The starting design is a minibinder of 94 residues that lays its strands and neighboring loops across a largely helical patch of its target. That target is the tRNA (guanine-N(7)-)-methyltransferase from Opitutae, possibly just one domain of it. Nobody has measured binding here: every structure and outcome is a computer prediction.

Target sequence: MANDPTITTAEETPGPREARFASMAAARLQELAETTQNLFLGMETCVLEIGCGHGHLLTAYAAAHPEKTCIGIDIIADRITRANRKKNRARLANVHFINTSAENFFALFPSQISVSELFIFFPDPWPKRRHHKNRLMQAEFLSKLSRWVTSSSRLYFRTDFTPYYDDTKAALSGHANWDVIPEGAEPWPFEHETVFQARAPSYQSLIARPKQPTTTPPTTRAQ

Starting design: MKKSGWVKLESPSKKYELYERKNGNYALLIKKKKDKALVIIFNKDGKVLAAAILNEDDFSPEAIEKILEEKIGVKLSEMSSSEIAKEIDKVLKR

The two are predicted to dock like this:
């Protein structure tokens, strides 16, 4: 008689509330995995918007660029529902809206896919210093992104909160893997978006690119 | 003596199997085509800590831990969620 650790009665570990949460989280992650794994099959490159909201920007971009595959993510389910209605009314096949955190999205994102353009527009600014750890634009996130970009990739950032713009520009300028493109050196990618924005005078924009590649050591990942 | 392992939980769906470790981490097993499975390790907050594809025939609670330890180079059963996240970030940077 062998008591294997594989199948045991360990019913005392989580409380009832924790077990219900884990079951709900598992169901959501299974749905996310099913959606993303089907979407990623055969994909080599994509355009990504983090915090896509109701999909106004990415729907317009996808319509103007039918040769690109566009992915928009947002943590708010109602926003994604509205974004998908917009996609369906426009009959667009090259844009996909997914309800997920950026963290969970990238955890499931294959290293073989490159992001050609990354749009991060008006992310939550978390104005109080004690909340700055909640900001998306931080050095650790920027380091993580290096896995999915090439020398031709572009990061487009826009905010109406000047302290966040300043902190983001500093993080990018001091980053080992990123360069801020000088103002005016490259066109903003959305000629349509510039008109759409209603000229809010308080917003600022930047473009960043990965630093010029050096000889990248070969990574042999036998997986 | 360490007695660690993944304990299978009841799942409301046949689309996946759910496992738990005493350190508050969970494993989600999703069967794929061609005898493959996607394994997702997540914490009590729903944050994904690691994901890997394995052959379905290699699946057992011990095999999950061993494969993930090999892929991330650490023993998950002995780590806090913060420590696991740091090790995953190191692997993702390579």
């Amino acid at each position: 008689m062998a008591n294997d650790p594989t199948i045991t009665t360990a019913e005392e570990t989580p409380g009832p509330r924790e077990a219900r949460f884990a079951s709900m989280a598992a169901a959501r992650l299974q749905e996310l995995a099913e959606t993303t794994q089907n979407l990623f099959l055969g994909m080599e490159t994509c355009v990504l918007e983090i915090g896509c909201g109701h999909g106004h920007l990415l729907t317009a971009y996808a319509a103007a660029h039918p040769e690109k595959t566009c992915i928009g993510i947002d943590i708010i389910a109602d926003r994604i529902t509205r974004a998908n209605r917009k996609k369906n009314r426009a009959r667009l096949a090259n844009v996909h809206f997914i309800n997920t955190s950026a963290e969970n999205f990238f955890a499931l994102f294959p290293s073989q896919i490159s992001v050609s353009e990354l749009f991060i527009f008006f992310p939550d600014p978390w104005p109080k210093r004690r909340h700055h750890k909640n900001r998306l634009m931080q050095a650790e996130f920027l380091s993580k992104l290096s896995r999915w970009v090439t020398s031709s990739s572009r990061l487009y950032f826009r905010t109406d909160f000047t302290p966040y713009y300043d902190d983001t520009k500093a993080a990018l300028s001091g980053h080992a893997n990123w360069d801020v493109i000088p103002e005016g050196a490259e066109p903003w990618p959305f000629e349509h978006e510039t008109v759409f924005q209603a000229r809010a005078p308080s917003y600022q924009s930047l473009i960043a690119r990965p630093k010029q590649p050096t000889t990248t050591p070969p990574t042999t990942r036998a997986q | 003596m360490k007695k660690s392992g993944w304990v299978k939980l009841e799942s409301p769906s046949k689309k996946y199997e759910l496992y738990e470790r005493k350190n508050g981490n969970y494993a989600l097993l999703i069967k794929k085509k061609k005898d493959k499975a996607l394994v997702i390790i997540f914490n009590k907050d729903g944050k994904v800590l690691a994901a890997a594809i394995l052959n379905e025939d290699d699946f057992s609670p011990e095999a999950i831990e061993k494969i993930l330890e090999e892929k991330i180079g650490v023993k998950l059963s002995e780590m806090s969620s913060s420590e696991i996240a740091k090790e995953i970030d190191k692997v993702l940077k390579r």

The binder's Tyr16, Leu28 and Phe42 gather around the target helix that carries Ala26, Leu29 and Gln30. A binder loop running from Gly46 to Val48 meets another target helix, making backbone hydrogen bonds to its Asn104. Each round alters the working design, the best one so far. The changed residues always belong to the binder.

What happens on changing proline 61 to threonine? The proline sits in the binder's first helix, with no lasting hold on the target. Predicted affinity is lower. Threonine makes no steady contact either, yet the binder settles differently. The contacts don't explain the loss, though proline's rigid ring may help shape this helix.

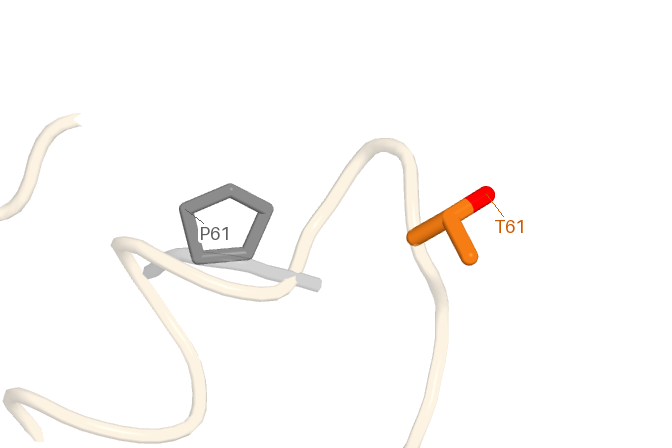
Proline 61 to threonine, with the old binder laid onto the new pose and no target residue near enough to draw; close-ups show old side chains in gray, new ones in orange and target residues in blue. Only one of the repeated predictions is pictured each time, with dashes for its possible hydrogen bonds; the text goes by what most predictions agree on, which may be fewer bonds.

How about leucine 28 to asparagine, glycine 46 to glutamine and proline 61 to serine? Leu28 rests against the target's Ala26, Leu29 and Gln30, Gly46 hydrogen-bonds to its Asn104, and Pro61 is away from the interface. The result is a large predicted loss, and the binder can no longer be placed reliably. A polar amide is probably a poor substitute for leucine on this greasy patch, but any of the changes could contribute.

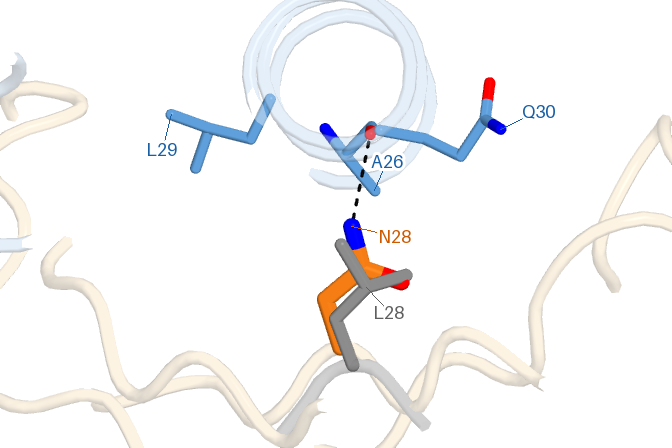
Leucine 28 to asparagine, beside the target's Ala26, Leu29 and Gln30.

What follows from lysine 47 to arginine, valine 48 to alanine and arginine 94 to glutamate? Lys47 forms a salt bridge with the target's Glu103, Val48 touches its Leu29, Asn104 and Ala107, and Arg94 has no regular partner. Predicted affinity is about the same. Arg47 stays against Glu103 without the salt bridge, Ala48 keeps only Asn104, and Gly46 loses its hydrogen bond. The binder's Ile40 now reaches the target's Leu29, which may compensate.

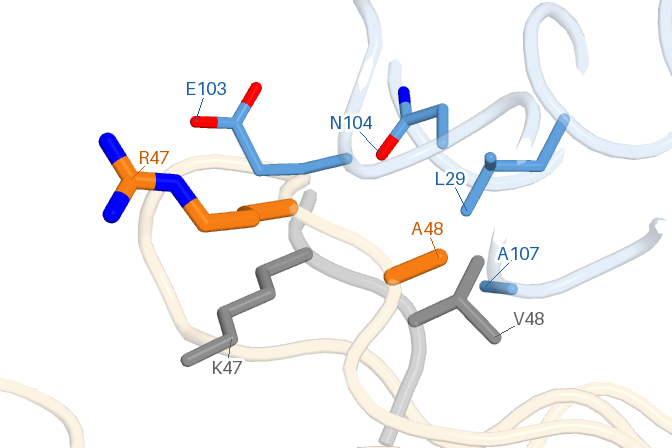
Valine 48 to alanine and lysine 47 to arginine, with the target's Leu29, Glu103, Asn104 and Ala107.

Does changing glutamate 62 to leucine matter? This glutamate, in the first helix, makes no persistent target contact. The calculation is essentially indifferent. Leucine finds no partner either, so its hydrophobic surface presumably adds nothing to the interface.

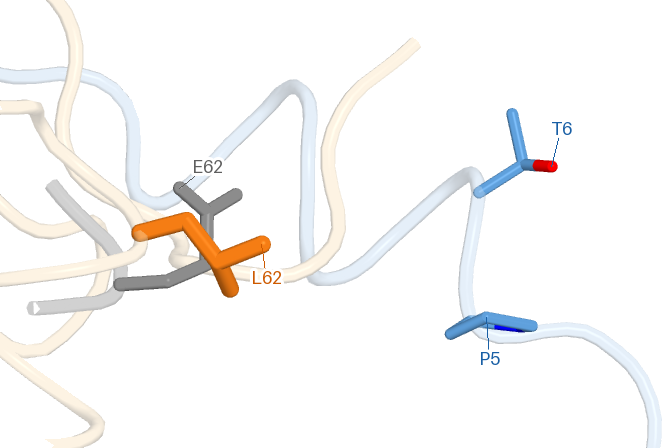
Glutamate 62 to leucine, with the target's Pro5 and Thr6.

And glutamate 20 to phenylalanine? Glu20, on the first strand, lies against Pro14 in a target loop. This is a predicted gain, and Phe20 enters the working design. The ring covers the target's Thr13 as well as Pro14. The binder's Leu9 and Tyr26 also close in on that proline, and Tyr26 hydrogen-bonds to the target's Glu18, although Phe42 loses touch with the target's Ala25. Aromatic rings stack well on proline, and removing a negative charge near the target's Glu12 and Glu18 may also help.

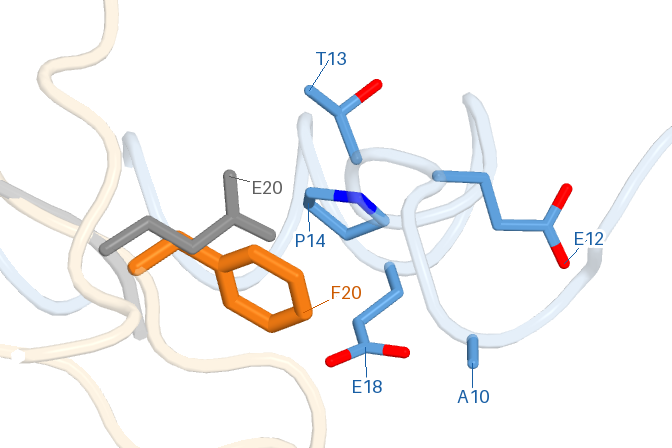
Glutamate 20 to phenylalanine, near the target's Glu12, Thr13, Pro14 and Glu18.

What do tyrosine 19 to phenylalanine, isoleucine 30 to arginine and valine 48 to isoleucine do together? Tyr19 has no steady partner, Ile30 leans on the target's Gln30, and Val48 meets its Leu29, Asn104 and Ala107. Predicted affinity hardly moves. Ile48 extends to the target's Leu108, while neither Phe19 nor Arg30 holds a contact, and the binder repositions. Better packing at 48 could be canceling a cost at 30.

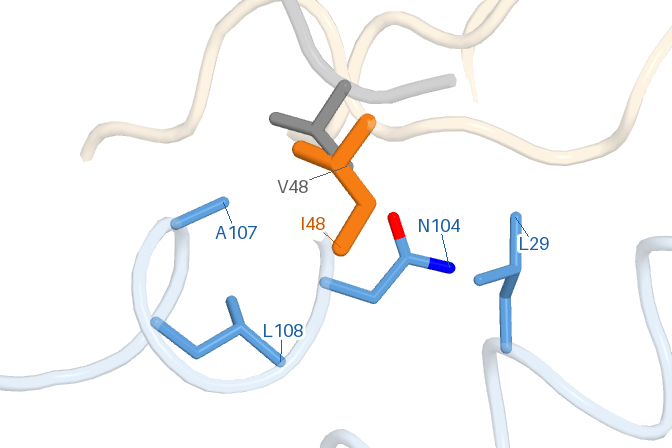
Valine 48 to isoleucine, with the target's Leu29, Asn104, Ala107 and Leu108.

How does the design respond to lysine 15 to glutamine, aspartate 45 to tyrosine and glycine 46 to lysine? Lys15 lies along the target's Gln30, Asp45 grazes its Phe21, and Gly46 bonds to its Asn104. The set is strongly disfavored by the calculation. Gln15 and Tyr45 have no stable contacts, while Lys46 keeps the backbone bond and touches the target's Ala25. The binder moves, pulling its Tyr16 off the target's Ala26 and Ala27. Both replacements of Gly46 have come with large losses, so the loop may need glycine's flexibility, though neither was made alone.

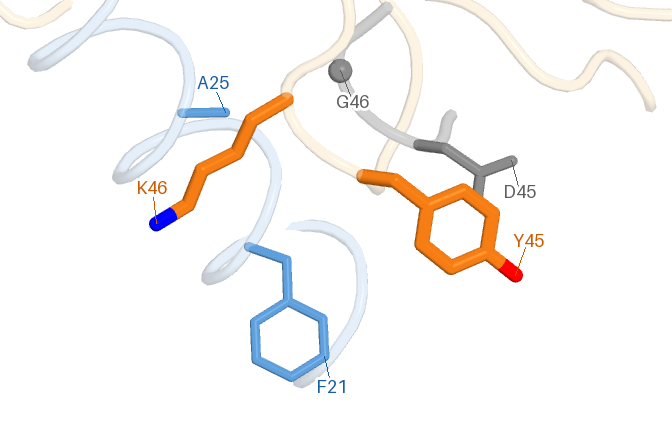
Glycine 46 to lysine and aspartate 45 to tyrosine, near the target's Phe21 and Ala25.

What does isoleucine 30 to arginine do by itself? The isoleucine, on the second strand, rests against the target's Gln30. Predicted affinity is lower. Arginine does form a salt bridge with the target's Glu34, but the binder shifts: Lys15 leaves the target's Gln30 and Tyr16 leaves its Ala26 and Ala27. The new contacts apparently cannot repay the lost packing. This also suggests that Ile48 or Phe19 offset the arginine earlier.

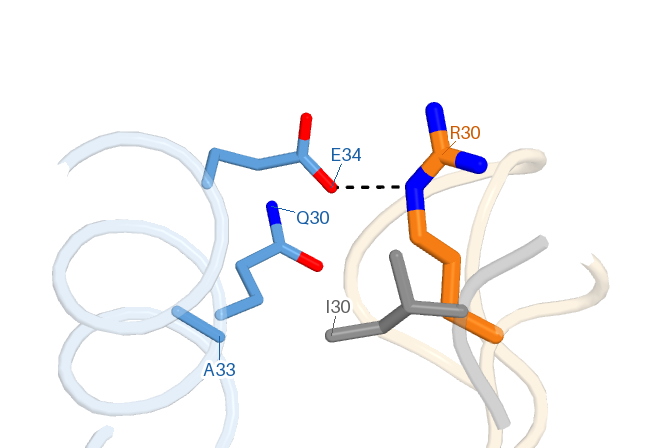
Isoleucine 30 to arginine, with the target's Gln30, Ala33 and Glu34.

Is the design sensitive to changing arginine 94 to histidine? This residue ends the chain and has no dependable target contact. The prediction is practically unchanged. Histidine only brushes the target's Arg147, probably too lightly to count.

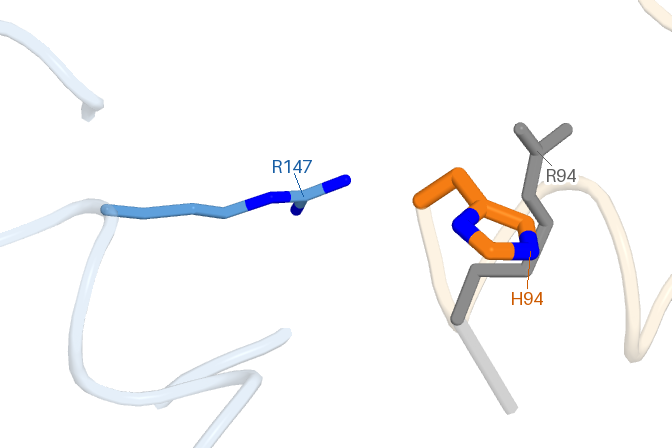
Arginine 94 to histidine, with the old binder laid onto the new pose, near the target's Arg147.

What comes of leucine 9 to isoleucine, valine 48 to isoleucine and leucine 92 to glutamine? Leu9 touches the target's Pro14, Val48 sits by its Leu29, Asn104 and Ala107, and Leu92, in the second helix, has no steady partner. Predicted affinity is higher, and all three changes join the working design. Ile9 stays on Pro14, Gln92 skims the target's Lys144, and Ile48 again adds Leu108 while keeping its backbone bond. Fuller packing at 48 is a plausible reason, but the credit belongs to the set.

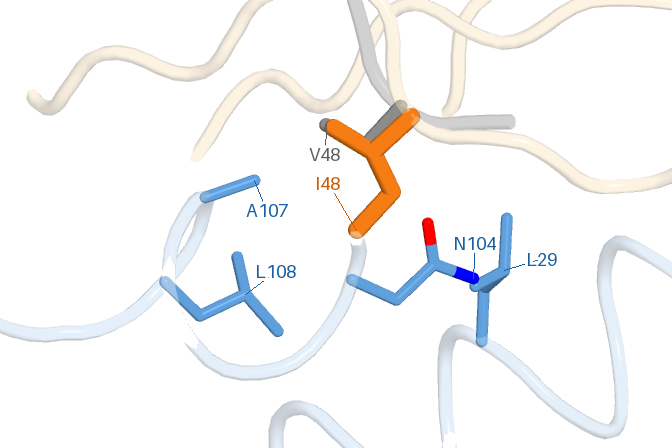
Valine 48 to isoleucine, among the target's Leu29, Asn104, Ala107 and Leu108.

Where do glycine 24 to lysine, lysine 47 to histidine and isoleucine 48 to tryptophan lead? Gly24 is just within reach of the target's Glu18, Lys47 pairs with its Glu103, and Ile48 nestles between its Leu29 and Leu108. Predicted affinity is far lower, with no trustworthy placement of the binder. Tryptophan may be too bulky for the space between the target's helices, though the other changes could share the blame.

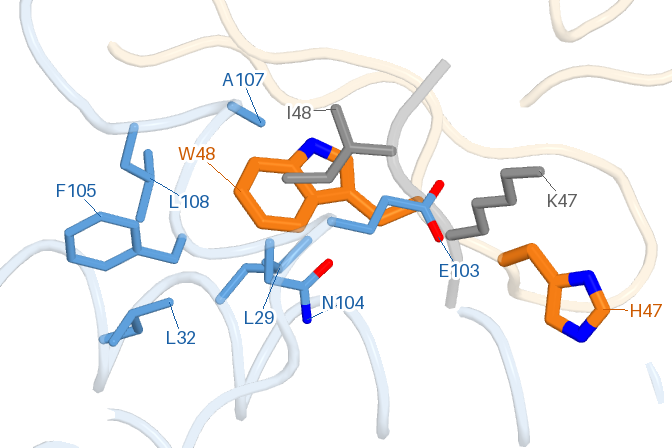
Isoleucine 48 to tryptophan and lysine 47 to histidine, with target residues including Leu29, Glu103, Asn104 and Leu108.

What about glutamate 56 to methionine, isoleucine 84 to alanine and lysine 93 to arginine? Of these, only Lys93 meets the target, lightly, at Glu140. The calculation shows no real difference. None of the new residues holds a target contact, which fits positions outside the main interface.

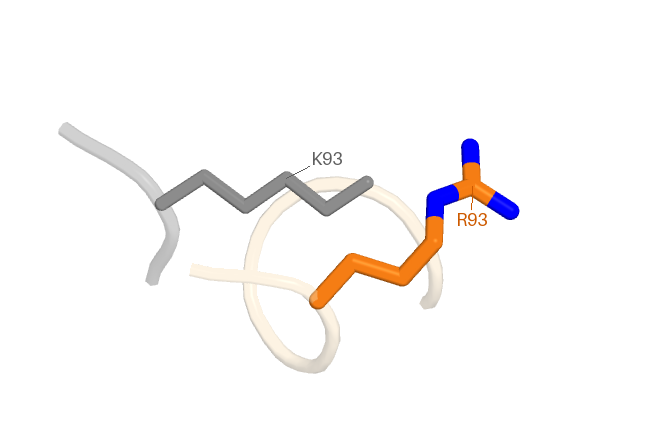
Lysine 93 to arginine, with the old binder laid onto the new pose and no target residue close enough to show.

What is the effect of lysine 47 to serine, isoleucine 48 to serine and arginine 94 to asparagine? Lys47 has its salt bridge to the target's Glu103, Ile48 lies against its Leu29, Asn104, Ala107 and Leu108, and Arg94 now grazes its Glu140. The predicted loss is large, and the binder's position becomes uncertain. Arginine and alanine were tolerated at 47 and 48, so small size at 48 seems an insufficient explanation. Losing both the positive charge and the nonpolar side chain may be what hurts.

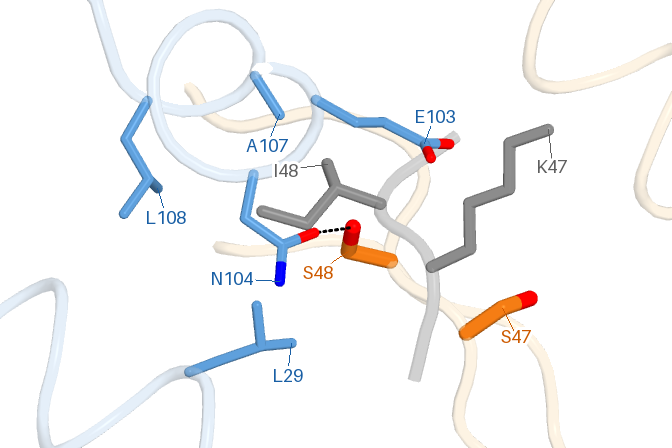
Isoleucine 48 to serine and lysine 47 to serine, with the target's Leu29, Glu103, Asn104, Ala107 and Leu108.

How do tyrosine 16 to methionine, lysine 44 to isoleucine and arginine 94 to serine fare? Tyr16 covers the target's Ala26 and Gln30, while Lys44 and Arg94 make glancing contact with its Glu18 and Glu140, respectively. The combination is disfavored by the calculation. Met16 keeps only Gln30, Ile44 brushes the target's Glu18 and Phe21, and Ser94 has no steady partner as the binder resettles. A flexible methionine may cover this helix less well than a flat ring, although the change is not isolated.

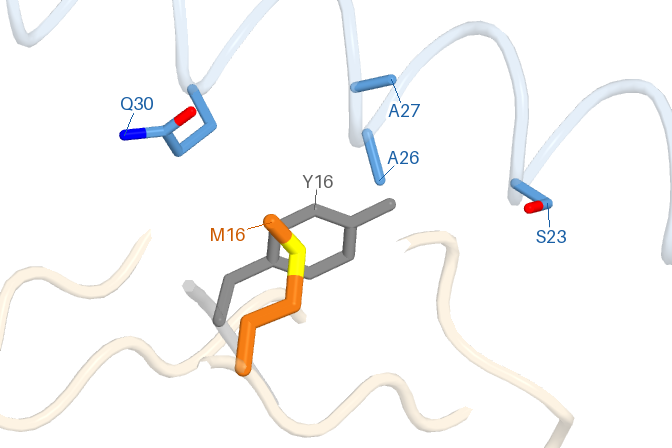
Tyrosine 16 to methionine, with the target's Ser23, Ala26, Ala27 and Gln30.

What happens with valine 7 to isoleucine, leucine 38 to phenylalanine and isoleucine 48 to valine? Val7 skims the target's Glu12, Leu38 touches its Gln37, and Ile48 reaches as far as its Leu108. This is a predicted loss. Phe38 adds the target's Ala33, but Ile7 holds no contact, Val48 falls short of Leu108, and the binder sits differently. That fits a preference for isoleucine at 48, though the larger ring at 38 might also displace the binder.

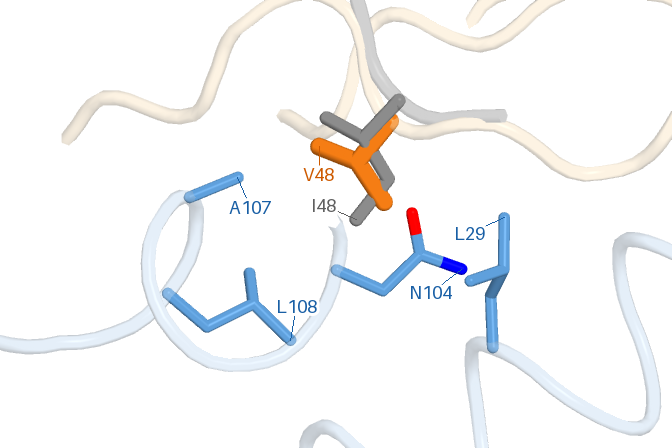
Isoleucine 48 to valine, with the target's Leu29, Asn104, Ala107 and Leu108.

The best design overall combines glutamate 20 to phenylalanine, leucine 9 to isoleucine, valine 48 to isoleucine and leucine 92 to glutamine. Its predicted affinity is far higher than the starting design's, and its interface is modelled with confidence.

Final design: MKKSGWVKIESPSKKYELYFRKNGNYALLIKKKKDKALVIIFNKDGKILAAAILNEDDFSPEAIEKILEEKIGVKLSEMSSSEIAKEIDKVQKR

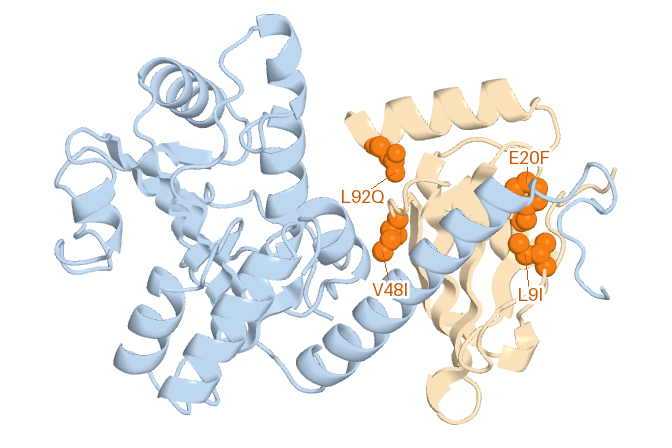
The whole final complex, with the target in pale blue, the binder in pale orange and side chains that differ from the start as orange spheres.

So what does this target want? The predictions favor nonpolar cover for its Pro14, most clearly an aromatic ring at binder position 20, supported by Ile9 and Tyr26. Along the target helix bearing Ala26, Leu29 and Gln30, they favor keeping the binder's Tyr16, Leu28, Ile30 and Phe42. Near the target's Asn104, the preferred binder loop has glycine at 46, a positive side chain at 47 facing Glu103, and a medium-sized hydrophobic residue at 48, ideally isoleucine, which reaches Leu108.

The calculations argue against arginine at binder position 30 and against replacing Pro61. Less certainly, since these came in groups, they disfavor a polar residue at 28, long side chains at 46, and serine or tryptophan at 48. Changes at outlying positions such as 62 and 94 offer no predicted benefit on their own.